Q: What surface of the target does the binder cover?

A: It covers a short helix, a strand and the neighbouring loops of a leucine-rich repeat domain-containing protein from Leptospira borgpetersenii. The binder is a nanobody of 113 residues. The structures and the effect of every mutation are computed predictions, not measurements.

Q: The target sequence is: MGRHIRTLPKEIVQLQRLQDLFLSGNRFIKLPKEIGQLQNLRELDLSENQLTNLPNEIGQLQNLRELDLSENNFSPQERKKIQNLLPNCEITWDK

The starting nanobody is: QVQLQESGGGLVQPGGSLRLSCAASGTTLRFSQIGWYRQAPGKERELVASIYSPNFTLYAESVEGRFTISRDNVKNTLYLQMNSLKPEDTAMYYCRDLKSKSWGQGTQVTVSS

The predicted pose of the binder on its target:
């Protein structure tokens, strides 16, 4: 059984002190729920990947000010869900 | 302004090794998120390896175990040690400062018999 999923490793929790994380252009399909543990993040660049959804734990990033999700594959329904999870965050959907 | 200059590319036989260097100015690599990307003719640019902290790096699946990214914080220089090179590693290699999105000019790596 060969599942080829480009997923950001859960060891990302080692980055809990970061305020900025720049992950553009990595062909990620999924993010681990542990992304929500990076609660010091203020800017997250996930542009130019292959994401169709984010874990609900993205909503734990209450200090996040800017989230770049441009050049991914989000449906309108998923975009609305993410906006509701991050109501105070400036989200870039399109470039 | 961030400036990046790659070097160390060249022609090598399959199975060979090269070490690429990227000299940086206008940013302090000790605190930077930075990486190596490559672009083969007719292909999209792709990640090779990136450093986000001293203990967190990412590698493309195709190079894992063969390539090692590292940096020298005194010389402010990023390295890519490439071992067991294959023809599919042929590409222009770029370093990139991930925050500023600045690119170097690239260094060509060609793996052929």
């Amino acid at each position: 059984m060969g599942r080829h999923i480009r997923t950001l490793p859960k060891e990302i929790v080692q980055l809990q002190r970061l305020q900025d994380l720049f992950l553009s252009g990595n062909r990620f399909i999924k993010l681990p729920k542990e992304i929500g543990q990076l609660q010091n993040l203020r800017e997250l660049d996930l542009s130019e990947n292959q994401l169709t959804n984010l874990p609900n734990e993205i909503g734990q990033l209450q200090n996040l000010r800017e989230l770049d999700l441009s050049e991914n594959n989000f449906s309108p329904q998923e975009r609305k869900k993410i906006q509701n999870l991050l109501p105070n965050c400036e989200i870039t959907w399109d470039k | 302004q961030v400036q990046l200059q790659e070097s160390g590319g060249g022609l090598v036989q399959p199975g060979g090794s090269l070490r690429l260097s990227c000299a940086a100015s206008g940013t302090t690599l000790r605190f930077s998120q930075i990486g190596w990307y490559r672009q083969a003719p007719g292909k999209e640019r792709e990640l090779v390896a990136s450093i986000y902290s001293p203990n967190f790096t990412l590698y493309a699946e195709s190079v894992e175990g063969r390539f090692t990214i590292s940096r020298d914080n005194v010389k402010n220089t990023l390295y890519l040690q490439m071992n067991s090179l294959k023809p599919e590693d042929t590409a222009m290699y770029y370093c990139r400062d991930l925050k500023s999105k600045s690119w170097g000019q690239g260094t060509q790596v060609t793996v052929s018999s």

How are the trials compared?

A: Each mutates the best design so far, called the reference, and is judged against it. Numbering runs sequentially along each chain, with no antibody scheme.

Q: What does p.Phe56Asp do in CDR2?

A: It ranks lower than the starting design. The binder's Phe56 lies against target Pro9, Glu11, Ile12 and Leu15, around the helix, whereas aspartate reaches only Leu15. A small, charged side chain probably suits this largely nonpolar patch poorly.

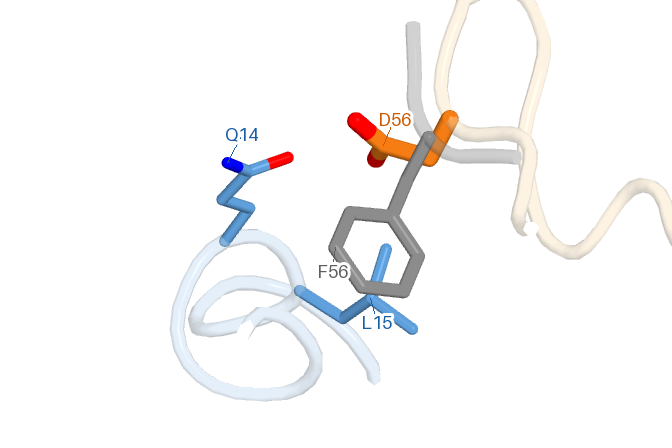
The p.Phe56Asp site by target Gln14 and Leu15, old binder overlaid on the new pose, with the old side chain gray, the new orange and target residues blue. These views use one predicted model apiece and draw its polar contacts as dashes; a bond that most other predictions lack is treated as absent in the text.

Q: What about p.Ser53Ile in CDR2 with p.Leu98Val in CDR3?

A: The pair comes out far behind in the prediction. In the reference, binder Ser53 only grazes target Leu15, and binder Leu98 grazes target Phe22. The variant cannot be placed reliably, and those light contacts do not explain so large a loss.

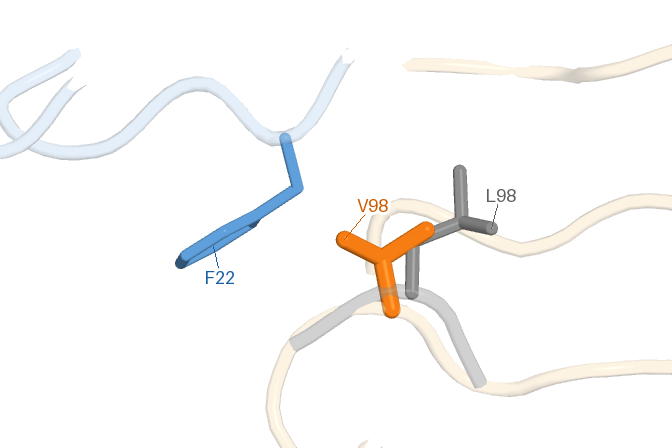
The p.Leu98Val site beside target Phe22, overlaid on the reference pose.

Q: And p.Tyr52Ser with p.Phe56Ile, both in CDR2?

A: Predicted affinity decreases sharply. The binder gives up the Tyr52 ring, which rests on target Leu21 and Leu23, and the Phe56 ring by the helix. No dependable pose emerges. Lost nonpolar surface is a plausible cause, though neither mutation can be singled out.

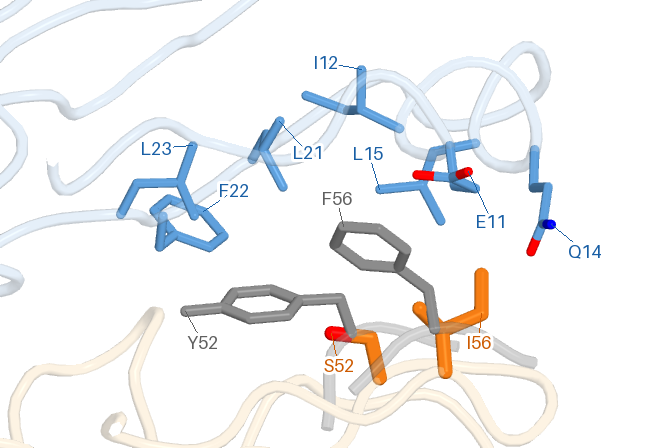
The p.Tyr52Ser and p.Phe56Ile sites on the reference pose, near target Ile12, Leu15, Leu21 and Leu23.

Q: How does p.Gln33Phe in CDR1 fare with p.Phe56Lys?

A: It ranks far lower. Binder Gln33 hydrogen-bonds to the backbone of target Asp20 and Phe22 and leans on Leu21 and Phe22. A phenylalanine side chain cannot make those bonds, and lysine brings charge to the position facing the helix. Either could matter, but the variant's placement is too uncertain to tell.

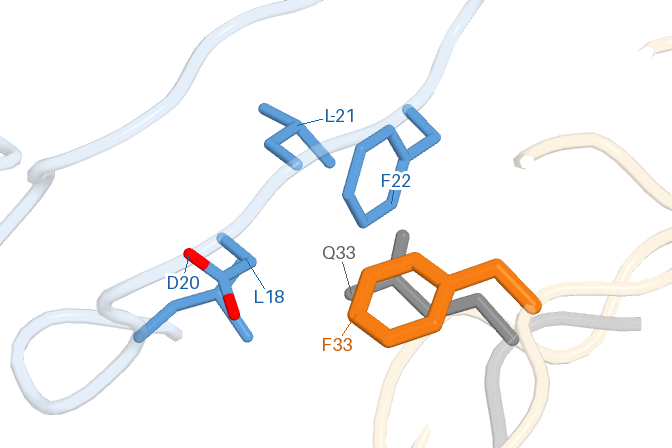
The p.Gln33Phe site with target Leu18, Asp20, Leu21 and Phe22.

Q: What happens with p.Leu98Ile alone?

A: It is predicted to diminish binding greatly. Isoleucine sits against target Phe22, which leucine merely brushes, so the contacts do not account for the result. Like the earlier valine, isoleucine branches right next to the backbone, a shape this part of CDR3 may accommodate badly.

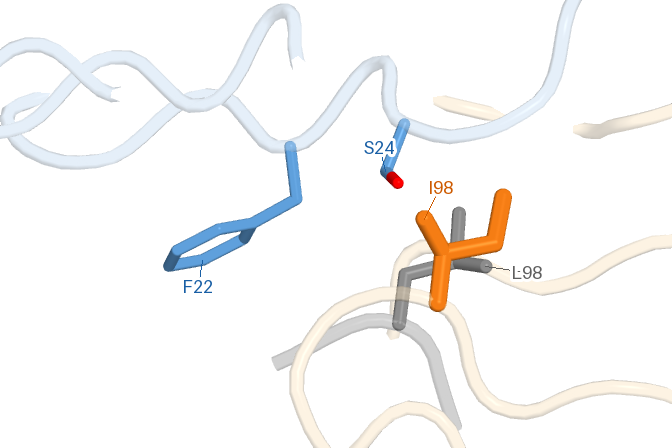
The p.Leu98Ile site with target Phe22 and Ser24.

Q: What about p.Arg30Lys and p.Phe31Leu in CDR1?

A: The variant ranks about level, and the reference stays. Neither position keeps a consistent contact with the target before or after, which fits the outcome. Elsewhere, binder Tyr52 meets target Leu15, while binder Lys101 approaches the like charge of target Lys95.

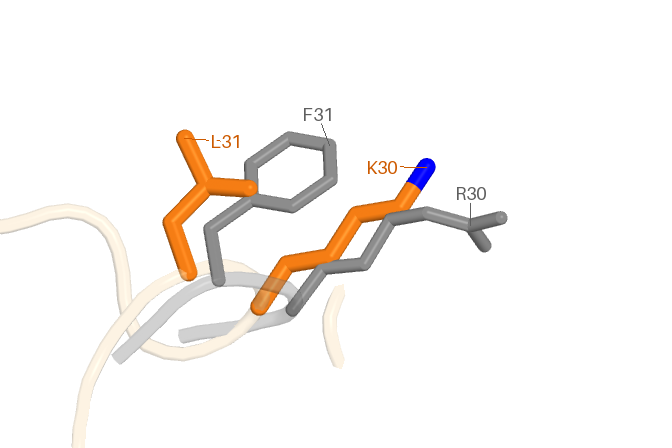
The p.Arg30Lys and p.Phe31Leu sites, with no target residue near enough to draw.

Q: And p.Leu58Ile in CDR2?

A: Predicted affinity is essentially unchanged, so the mutation is not kept. Binder Leu58 touches target Leu8 and Pro9, and isoleucine retains only Pro9. This loop seems to accept either aliphatic shape.

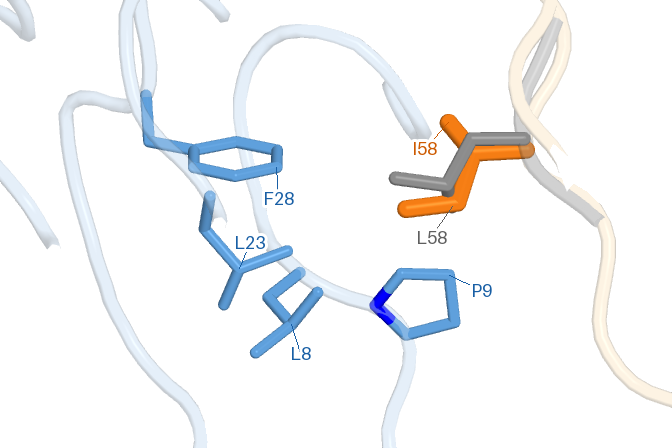
The p.Leu58Ile site with target Leu8, Pro9, Leu23 and Phe28.

Q: What does p.Tyr52Ala do?

A: It is expected to hurt. The tyrosine covers target Leu21 and Leu23, while alanine only skims Leu15, Leu18 and Leu21. Binder Tyr37 gains a hydrogen bond to the backbone of target Ser24, and binder Leu47 meets target Asn26, but these apparently cannot replace the ring.

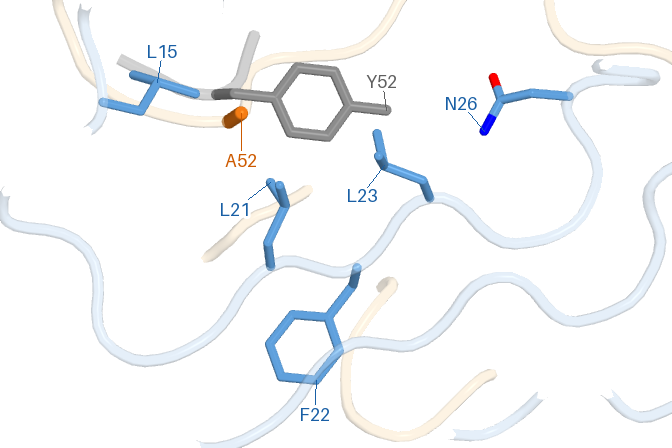
The p.Tyr52Ala site with target Leu15, Leu21, Phe22, Leu23 and Asn26.

Q: How about p.Lys99Ile in CDR3?

A: Predicted affinity decreases steeply. Binder Lys99 forms a salt bridge with target Asp20 and lies along target Phe22. Isoleucine preserves the Phe22 contact but loses the bridge, suggesting that nonpolar contact is not enough and the positive charge matters.

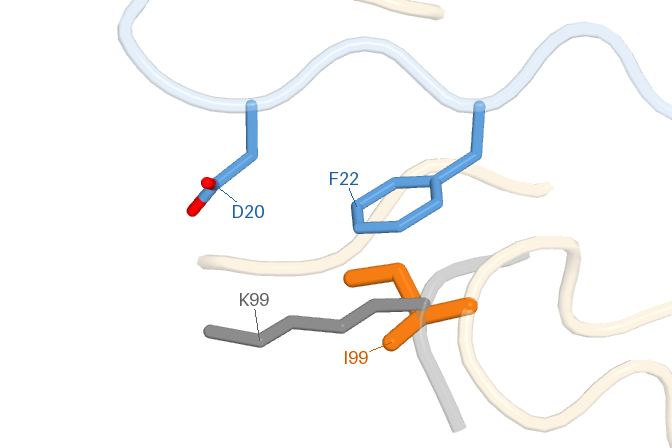
The p.Lys99Ile site with target Asp20 and Phe22.

Q: What if p.Leu98Ile comes with p.Lys101Asp, also in CDR3?

A: That variant ranks far lower. Binder Ile98 again meets target Phe22, while Asp101 loses the lysine's salt bridge to target Asp45 and finds no lasting partner. Since p.Leu98Ile is very costly alone, this says little about position 101.

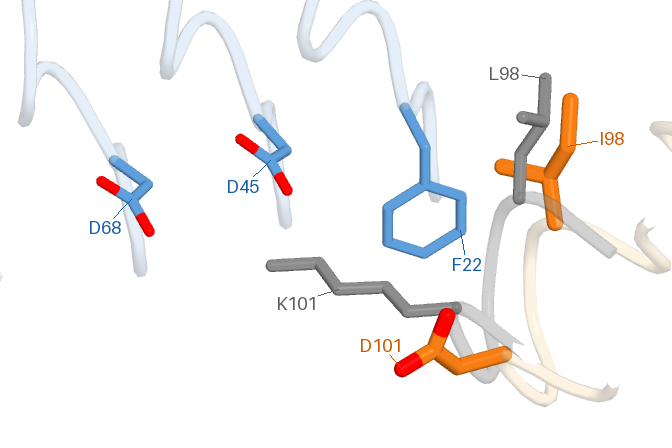
The p.Leu98Ile and p.Lys101Asp sites with target Phe22, Asp45 and Asp68.

Q: What about p.Tyr59Phe in CDR2 with p.Lys99Arg?

A: The pair comes out ahead in the prediction and becomes the reference. Binder Arg99 keeps the salt bridge to target Asp20 and the contact with Phe22, and binder Lys101 adds a bridge to target Asp68. Position 59 has no consistent contact with either ring. Arginine's broad, flat charged group may suit an acid beside an aromatic residue, but the trial does not separate the mutations.

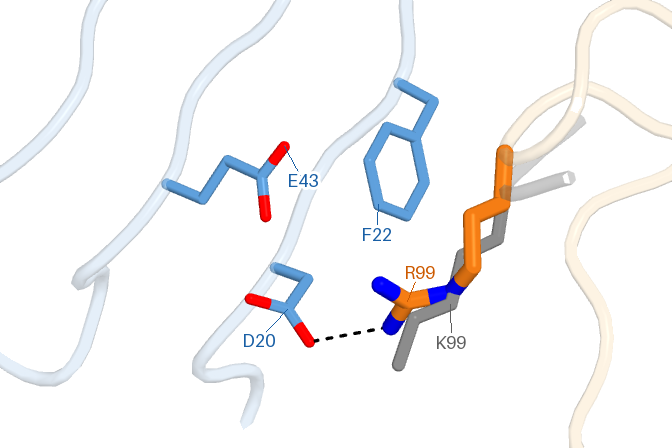
The p.Lys99Arg site with target Asp20, Phe22 and Glu43.

Q: And p.Thr28Ile in CDR1 with p.Lys101Gly?

A: Together they are predicted to boost binding, and both are carried forward. Position 28 has no stable contact either way. Glycine gives up the lysine's salt bridges to target Asp45 and Asp68 and its hydrogen bond to Ser47.

Other contacts shift too. Binder Leu47 and Tyr52 engage target Asn26 in place of binder Tyr37, and binder Phe56 reaches target Leu8. Binder Glu44 loses a bridge to target Arg27, and binder Gln33 stops leaning on target Phe22. Glycine may let the nanobody settle differently, but the contacts give no clear explanation, and neither mutation is isolated.

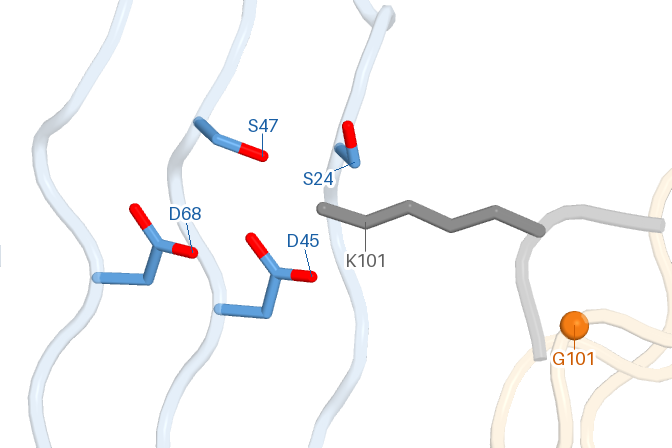
The p.Lys101Gly site with target Ser24, Asp45, Ser47 and Asp68.

Q: How do p.Leu98Met and p.Arg99Trp fare?

A: They are expected to hurt badly. Binder Leu98 now rests on target Phe22, as does methionine. Tryptophan touches target Asp20 and Phe22 but cannot form arginine's salt bridge. That echoes p.Lys99Ile, although methionine may share the blame.

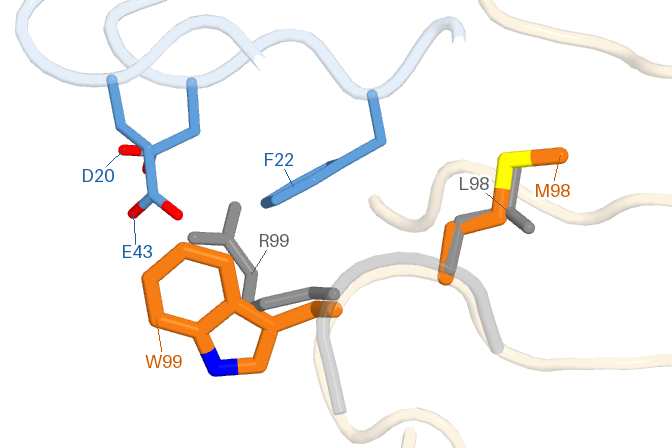
The p.Leu98Met and p.Arg99Trp sites with target Asp20, Phe22 and Glu43.

Q: What about p.Gln33Val with p.Arg99Gln?

A: This variant falls far behind in the prediction, with no trustworthy pose. Valine cannot reproduce binder Gln33's hydrogen bonds to the target strand, and glutamine at 99 lacks the charge that pairs with target Asp20. Either loss could contribute.

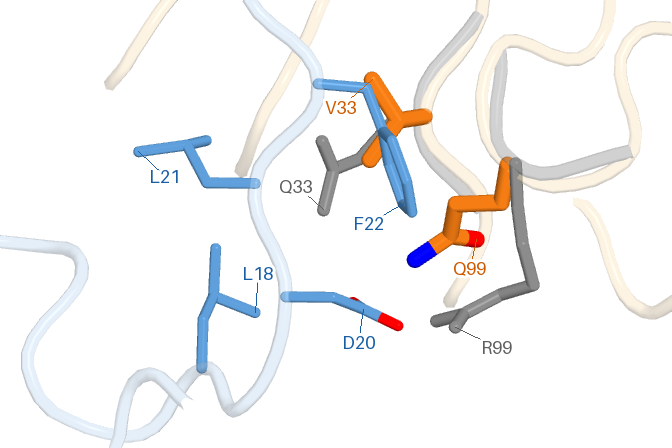
The p.Gln33Val and p.Arg99Gln sites on the reference pose, with target Leu18, Asp20, Leu21 and Phe22.

Q: And p.Phe56Trp with p.Phe59Tyr?

A: Predicted affinity decreases greatly. Binder Trp56 keeps target Pro9, Glu11, Ile12 and Leu15 but loses Leu8. In this reference, binder Phe59 touches target Gly2 and shares a backbone hydrogen bond with Arg3, whereas tyrosine only brushes Arg3. Tryptophan may be too bulky for the helix patch, though both sites change together.

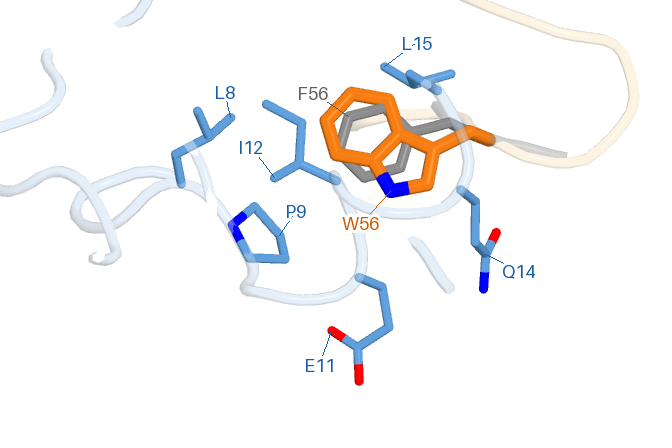
The p.Phe56Trp site with target Leu8, Pro9, Glu11, Ile12 and Leu15.

Q: What does p.Tyr52Gly do?

A: It ranks far lower. Binder Tyr52 lies on target Leu21 and Leu23 and hydrogen-bonds to Asn26, and with glycine the complex cannot be modelled reliably. As with alanine, the missing ring probably matters, and glycine may also loosen CDR2.

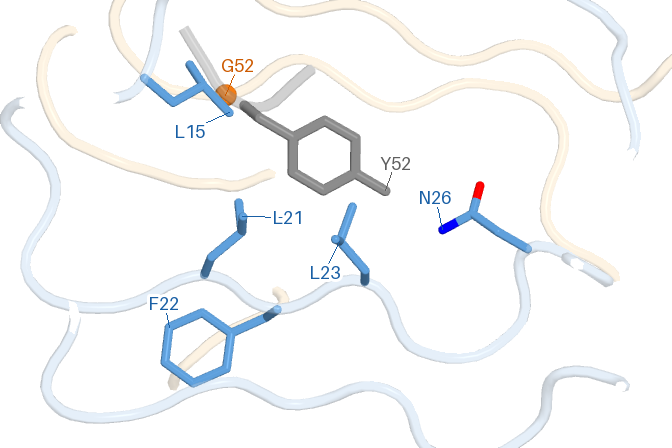
The p.Tyr52Gly site on the reference pose, with target Leu15, Leu21, Leu23 and Asn26.

Q: How about p.Thr57Ser in CDR2 with p.Phe59Tyr?

A: The prediction is roughly a tie, so the reference stands. Binder Ser57 loses threonine's hydrogen bond to the backbone of target Gly2, and position 59 trades target Gly2 and Arg3 for a backbone hydrogen bond with Arg6. These contacts look exchangeable. Tyr59 being tolerated here also points toward tryptophan as the trouble in the earlier pair.

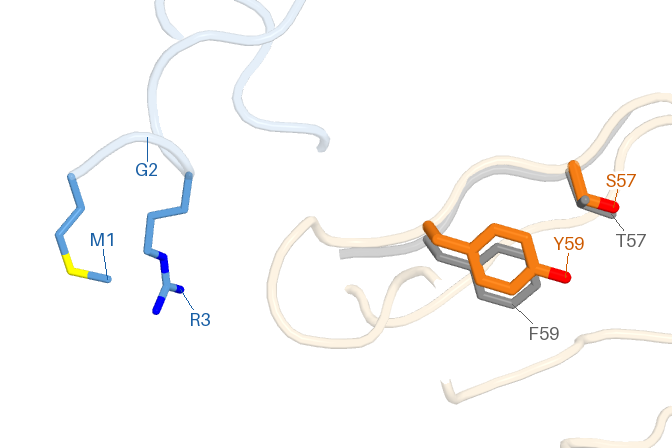
The p.Thr57Ser and p.Phe59Tyr sites with target Met1, Gly2 and Arg3.

Q: What happens with p.Leu98Phe?

A: Predicted affinity increases, and this becomes the reference. Like leucine, binder Phe98 rests against target Phe22. Binder Tyr52 also gains contact with target Leu15 and Phe22, swapping its hydrogen bond to Asn26 for one to the Phe22 backbone. The gain belongs to this mutation, plausibly because it pairs two aromatic rings without branching next to the backbone.

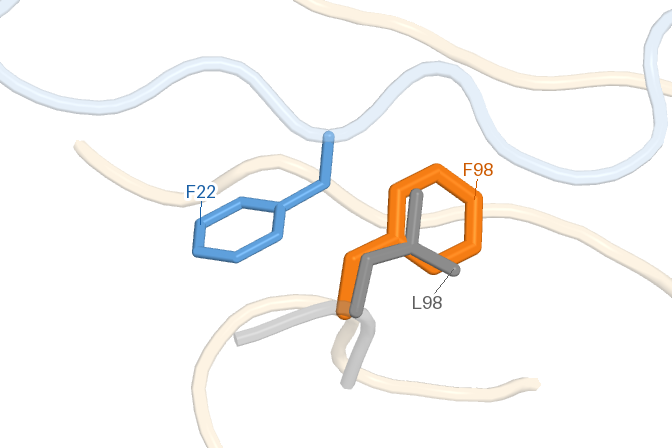
The p.Leu98Phe site with target Phe22.

Q: And p.Tyr52Arg with p.Phe56Ser?

A: They are predicted to diminish binding severely. The reference's rings at these positions span the target from Leu8 across the helix to Leu23. A charged side chain and a small polar one probably cannot cover that nonpolar surface, though no credible pose is available to show it.

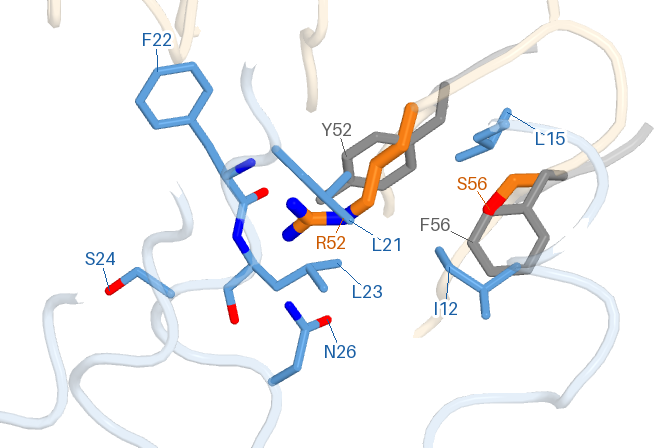
The p.Tyr52Arg and p.Phe56Ser sites on the reference pose, with target Ile12, Leu15, Leu21, Phe22 and Leu23.

Q: Which design is best overall?

A: The one carrying p.Thr28Ile, p.Tyr59Phe, p.Leu98Phe, p.Lys99Arg and p.Lys101Gly. It ranks far higher than the start, and its interface is predicted with confidence.

Its sequence is: QVQLQESGGGLVQPGGSLRLSCAASGTILRFSQIGWYRQAPGKERELVASIYSPNFTLFAESVEGRFTISRDNVKNTLYLQMNSLKPEDTAMYYCRDFRSGSWGQGTQVTVSS

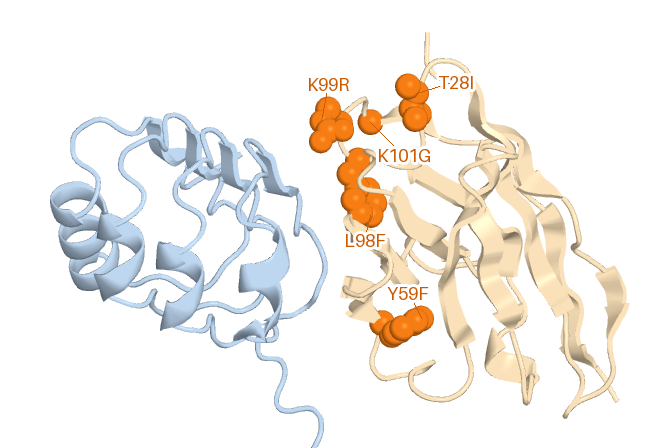
The whole final complex, with the target pale blue, the binder pale orange and side chains that differ from the start as orange spheres.

Q: What does this target want from a binder?

A: The predictions favor aromatic cover for its nonpolar surface: binder Phe56 on the helix and preceding loop, Tyr52 across target Leu15 and Leu21 to Leu23, and binder Phe98 against target Phe22. An aliphatic residue at binder position 58, leucine or isoleucine, suits target Pro9. They also favor a positive charge at binder position 99, arginine in the best design, to pair with target Asp20. Binder Gln33 hydrogen-bonds to the strand's backbone and looks worth keeping, although it is only ever changed alongside another residue.

The predictions argue against shrinking binder position 52, putting aspartate at 56, placing isoleucine at 98 or removing the charge at 99. Lysine or tryptophan at 56 and valine at 98 are suspect on paired evidence only. The salt bridges from binder position 101 appear dispensable, since the best design has glycine there.